Mutations in a minibinder against molybdopterin-guanine dinucleotide biosynthesis protein B

The target is molybdopterin-guanine dinucleotide biosynthesis protein B from Eubacteriales.

Target sequence: MNKNPLIVGITGVKNSGKTTLMEKLIQALSARGLKVASIKHDAHQFVADTPGTDSYRHKAAGAFASIIFDKDKFLLVKDGSFDIPDMLPFFKGADIVLIEGAKQTPYPKLEALRKGNSETPITPTNQLIALMTDTEYQVNGVPSLDINDVEGAIKVILSLMP

Starting binder sequence: MSWDKFSDEELEEIIRFLERIARTYEELAKTSDPEYYGEMYRALRDAYRRLKKYYEKLLAYRKKKGLKPKR

The predicted pose of the binder on its target:
Amino acid sequence: MNKNPLIVGITGVKNSGKTTLMEKLIQALSARGLKVASIKHDAHQFVADTPGTDSYRHKAAGAFASIIFDKDKFLLVKDGSFDIPDMLPFFKGADIVLIEGAKQTPYPKLEALRKGNSETPITPTNQLIALMTDTEYQVNGVPSLDINDVEGAIKVILSLMP
Amino acid sequence: MSWDKFSDEELEEIIRFLERIARTYEELAKTSDPEYYGEMYRALRDAYRRLKKYYEKLLAYRKKKGLKPKR
Repeated sequence: MNKNPLIVGITGVKNSGKTTLMEKLIQALSARGLKVASIKHDAHQFVADTPGTDSYRHKAAGAFASIIFDKDKFLLVKDGSFDIPDMLPFFKGADIVLIEGAKQTPYPKLEALRKGNSETPITPTNQLIALMTDTEYQVNGVPSLDINDVEGAIKVILSLMP
Repeated sequence: MSWDKFSDEELEEIIRFLERIARTYEELAKTSDPEYYGEMYRALRDAYRRLKKYYEKLLAYRKKKGLKPKR
């Protein structure tokens, strides 16, 4: 049905509320029957699998990659150097992909701007489709929505879809 | 309705800005590899024009009904 998902970035500085906004958007879009995928880039190493499981032990023993799966899902852990385009084939069938921390990509972005955390947006203006904020900051040509206005954000996102 | 707080002038500025961005992606598509980056930039152009159309419909509806923003 949808061969190419809509891709939207969720940006903001640390503790701006971007993760909370991300979670609320995933929940609201999924509740509408959309298949939502997500990407999170983590600048620090992360623990991908559960220590002590067979798949974790395979990887710890030096496997380049490991998969564990059941009837409904799988988990892949793979060594390598990756970029966002490398991830997109995994999301065939999704309606929307939300990317947390997509500053260095060409995709349209919603930015969380929380009073007391940052005084100005970090997203290039030509990529900023809405500013989700509890401040009075204004960007010409970019709507500022209340930081809790999830429905407003959803309308922006859905309006980008074919 | 979160959009009903915007003035007609603010909506018009949003509409102009979205078209400006769409044209930027159109230009990027012309100078990019046509199989991947060109196709991506054209899809972005089209997405921005769909969003622009949403605001155009909102503005037209408000003008037709004589509605005012909540300000």

All structures, and the effect of each mutation on binding, are computed predictions rather than measurements.

(1) F17→H, in the binder's first helix, is predicted to strengthen binding relative to the starting sequence. The phenylalanine lies against target T125, G141 and V142. Histidine keeps the G141 contact and forms a hydrogen bond to the T125 backbone, which suggests that a polar ring able to pair with exposed main chain suits this site better than a purely hydrophobic one. This mutant becomes the parent sequence, the design on which further mutations are made and against which they are judged.

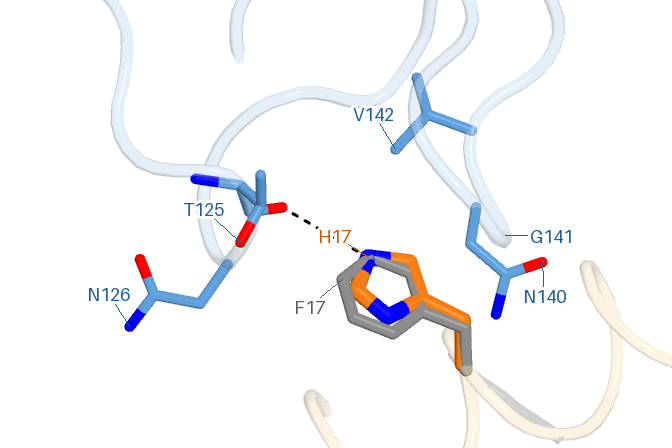
F17→H near target T125, G141 and V142, with the old side chain in gray, the new one in orange and target residues in blue. The close-ups each come from a single predicted structure, whose polar contacts are dashed; only those that persist from model to model count as bonds in the text.

(2) H17→R leaves predicted binding about the same. Arginine retains the hydrogen bond to the target's T125 backbone, adds others to the backbone of L128 and G141, and touches V142. Elsewhere, binder K5 gains a salt bridge with target D149, and binder E13 meets target G141. The cost of ordering a long, flexible side chain may offset these additions. The parent sequence keeps H17.

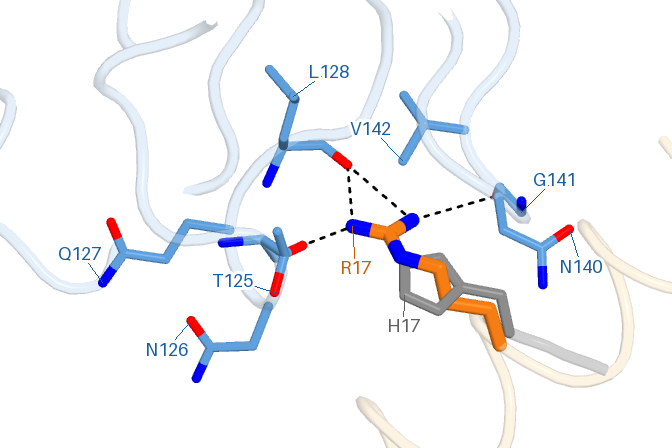
H17→R with target T125, L128, G141 and V142.

(3) I14→Y, also in the first helix, is predicted to weaken binding greatly. Isoleucine sits against target G141 and P143, whereas the mutant cannot be placed reliably on the target. Because glycine lets a neighbor approach the main chain closely, the fit here may depend on side-chain shape, which tyrosine changes considerably. I14 stays.

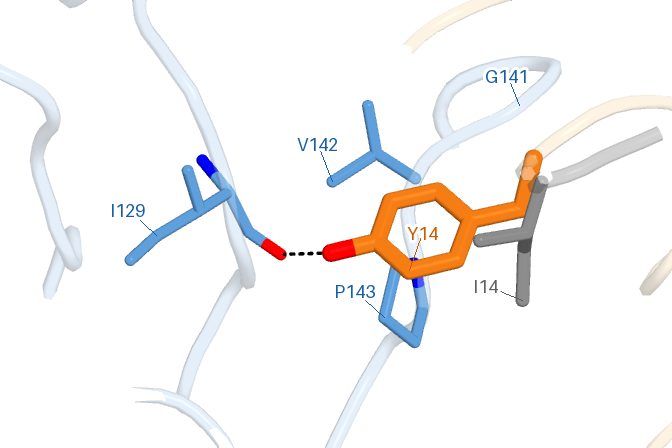
I14→Y with target G141, V142 and P143.

(4) With A47→S, in the binder's second helix, predicted binding is essentially unchanged. Serine touches target L160 as alanine does, so a small hydroxyl group seems to be tolerated without benefit. Binder E13 picks up a contact with target G141, while binder L44 loses its contact with target P106. The mutation is not carried forward.

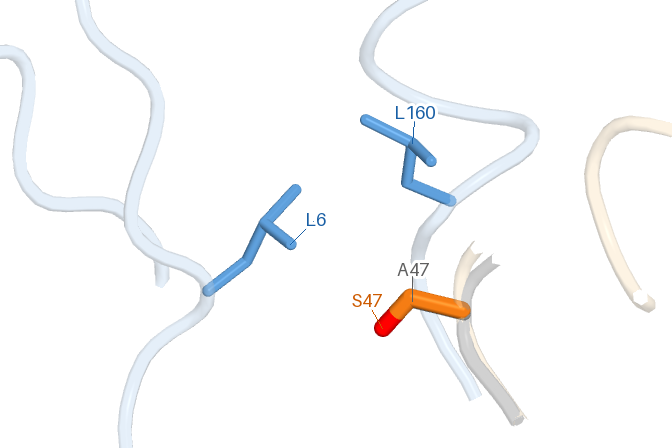
A47→S with target L6 and L160.

(5) A large loss of binding strength is predicted for L51→W, in the second helix. Leucine rests on a hydrophobic patch formed by target I129, V156 and L160, and its backbone hydrogen-bonds to that of target S159. The mutant has no dependable bound structure. Tryptophan is also hydrophobic, but its rigid indole is probably too large for the space. The parent sequence keeps L51.

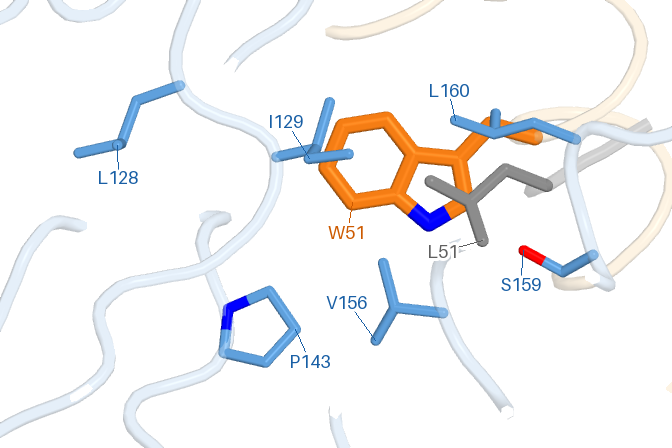
L51→W with target I129, V156, S159 and L160.

(6) L51→F is likewise predicted to weaken binding sharply. The binder's placement again becomes uncertain, so no new contacts can be set against those of leucine with target I129, V156 and L160. Taken with the tryptophan result, this suggests that the patch accommodates a branched aliphatic side chain much better than a flat ring. Leucine is retained.

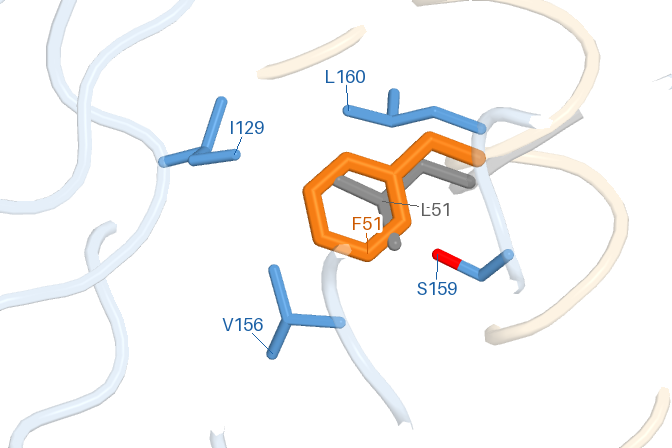
L51→F with target I129, V156 and L160.

(7) The I14→L mutant is predicted to bind far more weakly than the parent sequence. It yields no trustworthy arrangement to compare with the packing of isoleucine on target G141 and P143. Leucine has the same size and similar hydrophobicity but branches one carbon farther from the backbone, so the β-branched shape of isoleucine may be what matters. The mutation is dropped.

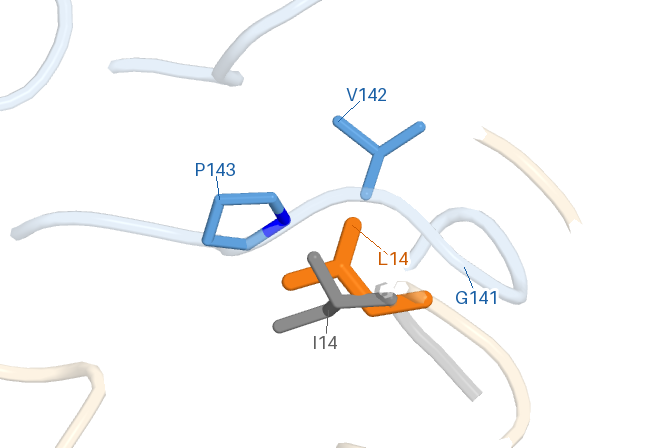
I14→L with target G141, V142 and P143.

(8) Y55→F, in the second helix, is predicted to weaken binding. Tyrosine only grazes target P143 and V156, and without the hydroxyl the ring brushes P143 alone. The main-chain hydrogen bond between binder L51 and target S159 also disappears. The hydroxyl may help to position this end of the helix, although such light contacts do not clearly explain the result. Y55 remains.

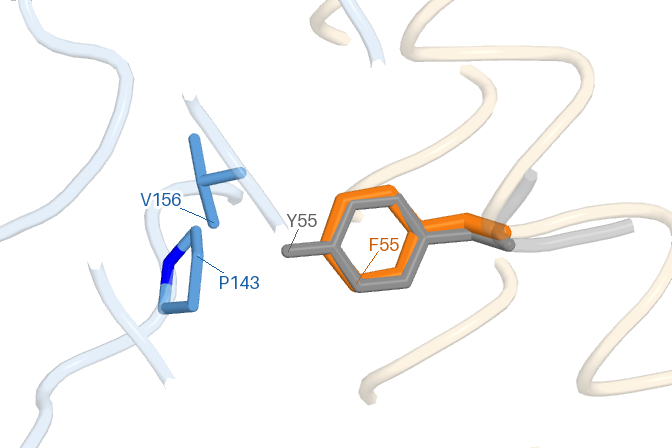
Y55→F with target P143 and V156.

(9) Y48→W, in the second helix, is predicted to strengthen binding. Tryptophan preserves the contacts of tyrosine with target P108 and I129 and extends to Q127, so the broader ring plausibly covers more of this surface. The backbone bond from binder L51 to target S159 is lost here too, which argues against that bond deciding the outcome alone. W48 joins H17 in the parent sequence.

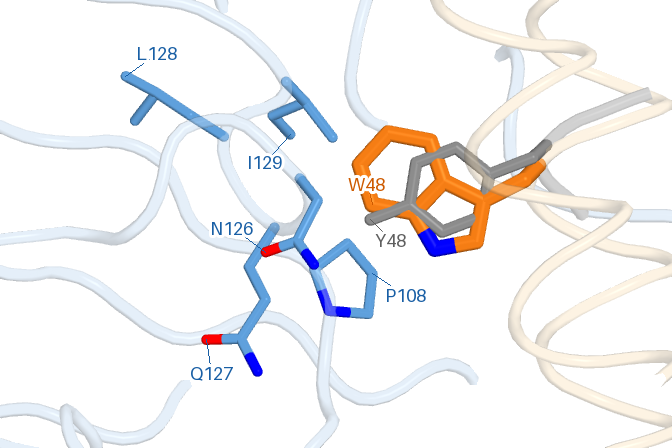
Y48→W with target P108, Q127 and I129.

(10) For I14→D, the prediction is much weaker binding. No reliable complex emerges for the mutant. Aspartate would replace the nonpolar surface that meets target G141 and P143 with a short, charged group that is costly to bury, probably spoiling both shape and chemistry. The parent sequence is unchanged.

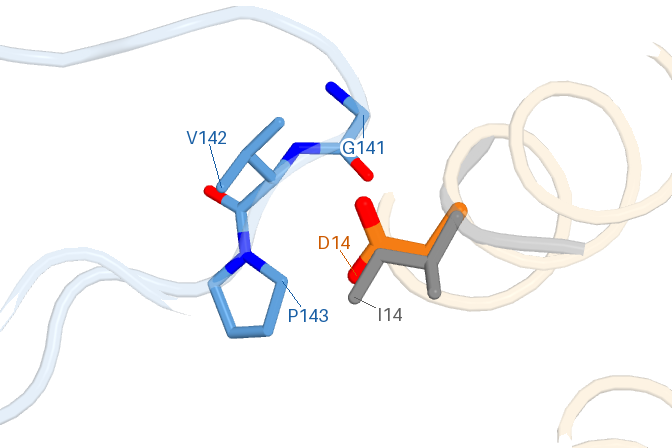
I14→D laid onto the pose of the parent sequence, with target G141, V142 and P143.

(11) Y54→S, in the second helix, is expected to weaken binding. The tyrosine ring leans on target S159, and serine exchanges this packing for a hydrogen bond to the same residue. Binder W3 also gains a contact with target K155, and binder L51 recovers its backbone bond to target S159. These gains apparently do not make up for the ring, perhaps because water competes for exposed hydrogen bonds. Y54 is kept.

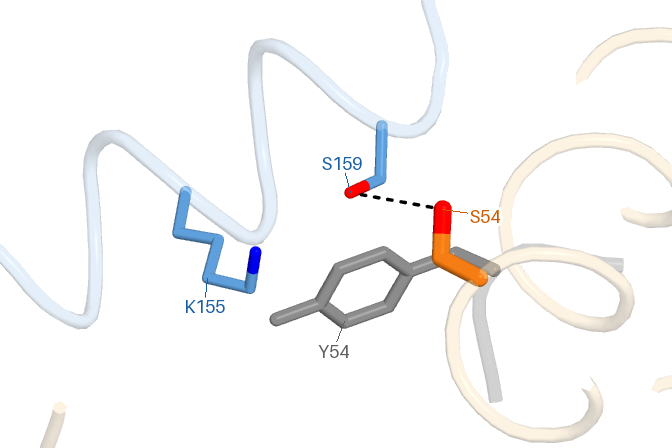
Y54→S with target K155 and S159.

(12) I21→T, in the first helix, has no appreciable effect on predicted binding. Both side chains are β-branched and both lie against target N126, a polar residue that seems to accept either. Binder H17 gains packing with target T125, binder W48 reaches target N126, and the backbone bond between binder L51 and target S159 returns, all without a net benefit. The parent sequence retains I21.

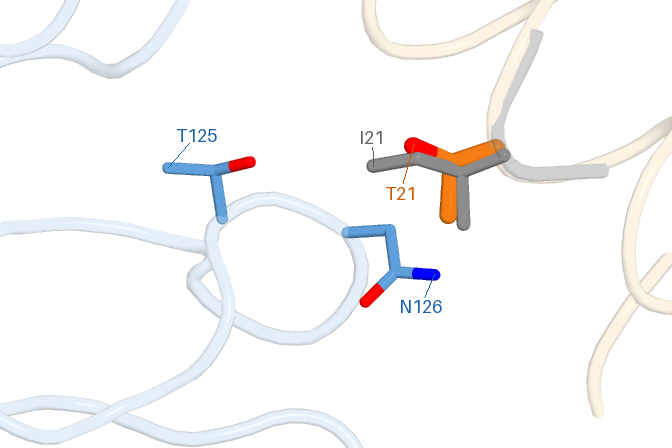
I21→T with target T125 and N126.

(13) A47→Y is predicted to weaken binding severely. In the parent sequence, alanine makes only glancing contact with target L160. Tyrosine reaches instead to target L6 and P108, and binder W48 gains a contact with target N126, but binder R50 loses its hydrogen bond to the backbone of target M161. Since serine is tolerated here, the likely problem is bulk that disturbs the seating of the helix. Alanine stays.

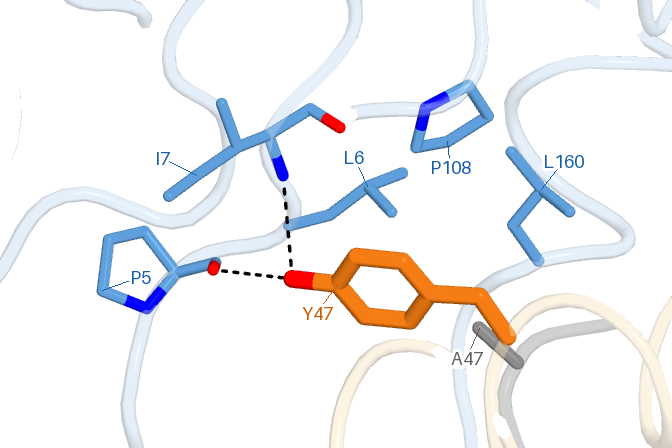
A47→Y with target L6, P108 and L160.

(14) M1→T, at the start of the binder's N-terminal loop, is predicted to strengthen binding. Methionine skims target K155, and threonine has no persistent contact with the target. Binder K5, however, gains a hydrogen bond to the backbone of target S144, and binder L51 regains its bond to target S159. Contacts at position 1 do not explain the gain, which may come indirectly from how the loop settles. T1 enters the parent sequence.

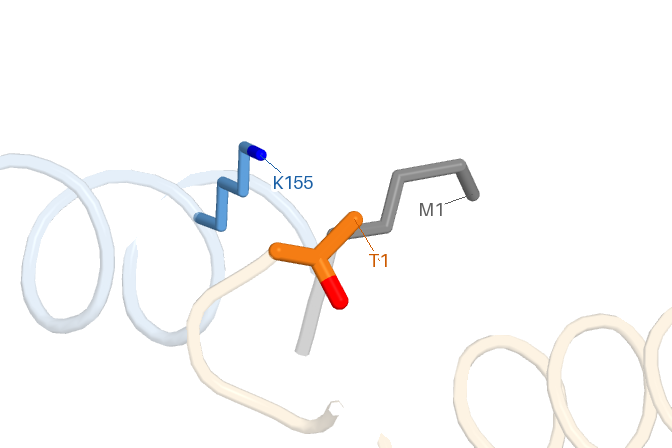
M1→T with target K155.

(15) Weaker binding is predicted for S2→N, in the same loop. Serine hydrogen-bonds to target D149, whereas asparagine gives up that bond and only brushes target K155. The neighboring binder residue W3 also loses its packing against target P143, L145 and V156, suggesting that serine holds the loop where the tryptophan can reach this hydrophobic surface. S2 is retained.

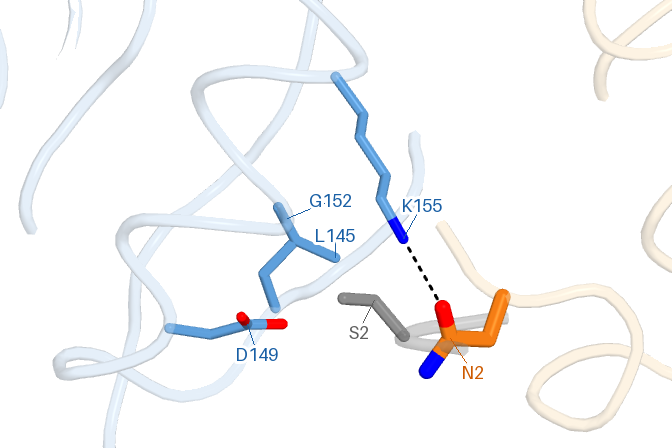
S2→N with target L145, D149 and K155.

(16) R50→K, in the second helix, is predicted to weaken binding greatly. Arginine hydrogen-bonds to the backbone of target L160 and M161 and lies along M161 and P162. Lysine packs against this same stretch but does not form the hydrogen bonds. The bonds from binder K5 to target S144 and from binder L51 to target S159 are also lost. As the charge is preserved, the important feature is probably the guanidinium group, which can span neighboring backbone carbonyls. The parent sequence keeps R50.

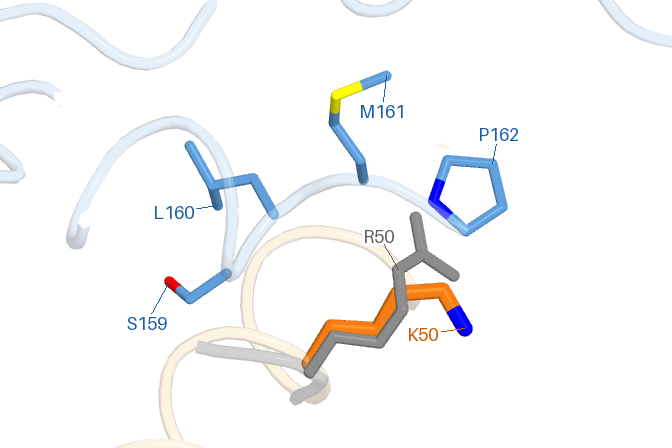
R50→K with target L160, M161 and P162.

(17) The S2→Y mutation is predicted to weaken binding. Tyrosine abandons the hydrogen bond to target D149 and settles on target L145, G152 and V156, while binder W3 loses its contacts with target P143, L145 and V156. Both replacements of S2 thus remove the D149 bond and dislodge W3, consistent with serine anchoring the loop. The mutation is not adopted.

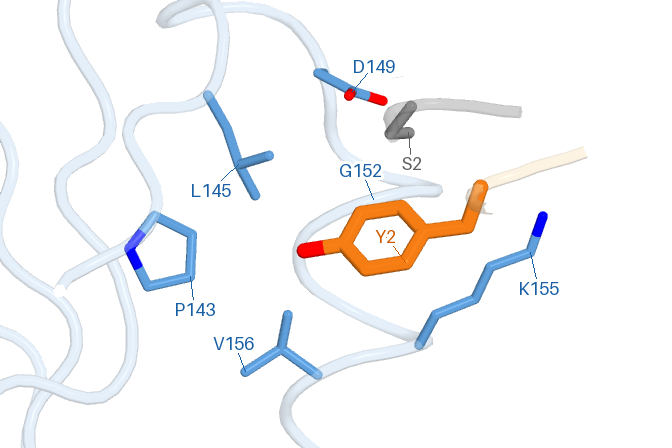
S2→Y with target L145, D149, G152 and V156.

The best design overall is mutant 14, which carries M1→T, F17→H and Y48→W. It is predicted to bind much more strongly than the starting sequence, and its interface is modelled with confidence.

Final binder sequence: TSWDKFSDEELEEIIRHLERIARTYEELAKTSDPEYYGEMYRALRDAWRRLKKYYEKLLAYRKKKGLKPKR

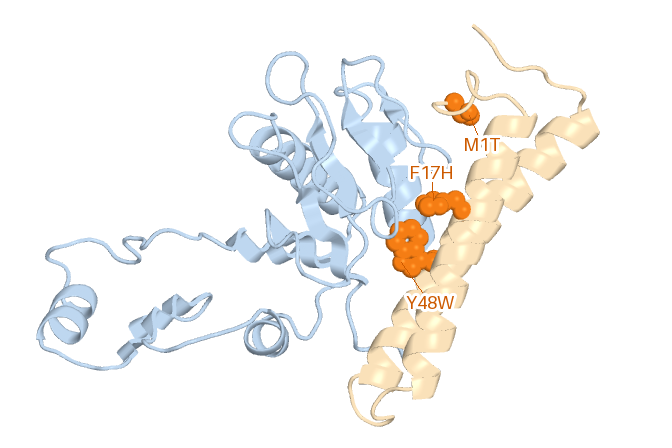
The final complex, with the target in pale blue, the binder in pale orange and the side chains changed by M1→T, F17→H and Y48→W as orange spheres.

Against this target, the predictions favor closely fitted hydrophobic side chains flanked by hydrogen bonds to the target's backbone. Binder I14 on target G141 and P143, and binder L51 on target I129, V156 and L160, tolerate none of the replacements tried. Aromatic rings are favored at binder position 48, where tryptophan spans target P108, Q127 and I129, and at position 54, where tyrosine covers target S159. The preferred backbone partners are binder H17, for target T125, and binder R50, for target L160 and M161. In the N-terminal loop, the predictions prefer threonine to methionine at position 1, and favor S2, whose bond to target D149 appears to keep binder W3 on target P143, L145 and V156.

Arginine at binder position 17, threonine at 21 and serine at 47 make little predicted difference. The predictions weigh most heavily against tyrosine, leucine or aspartate at 14, aromatic rings at 51, a side chain as bulky as tyrosine at 47, and lysine at 50. They also disfavor asparagine or tyrosine at 2, serine at 54 and removal of the Y55 hydroxyl.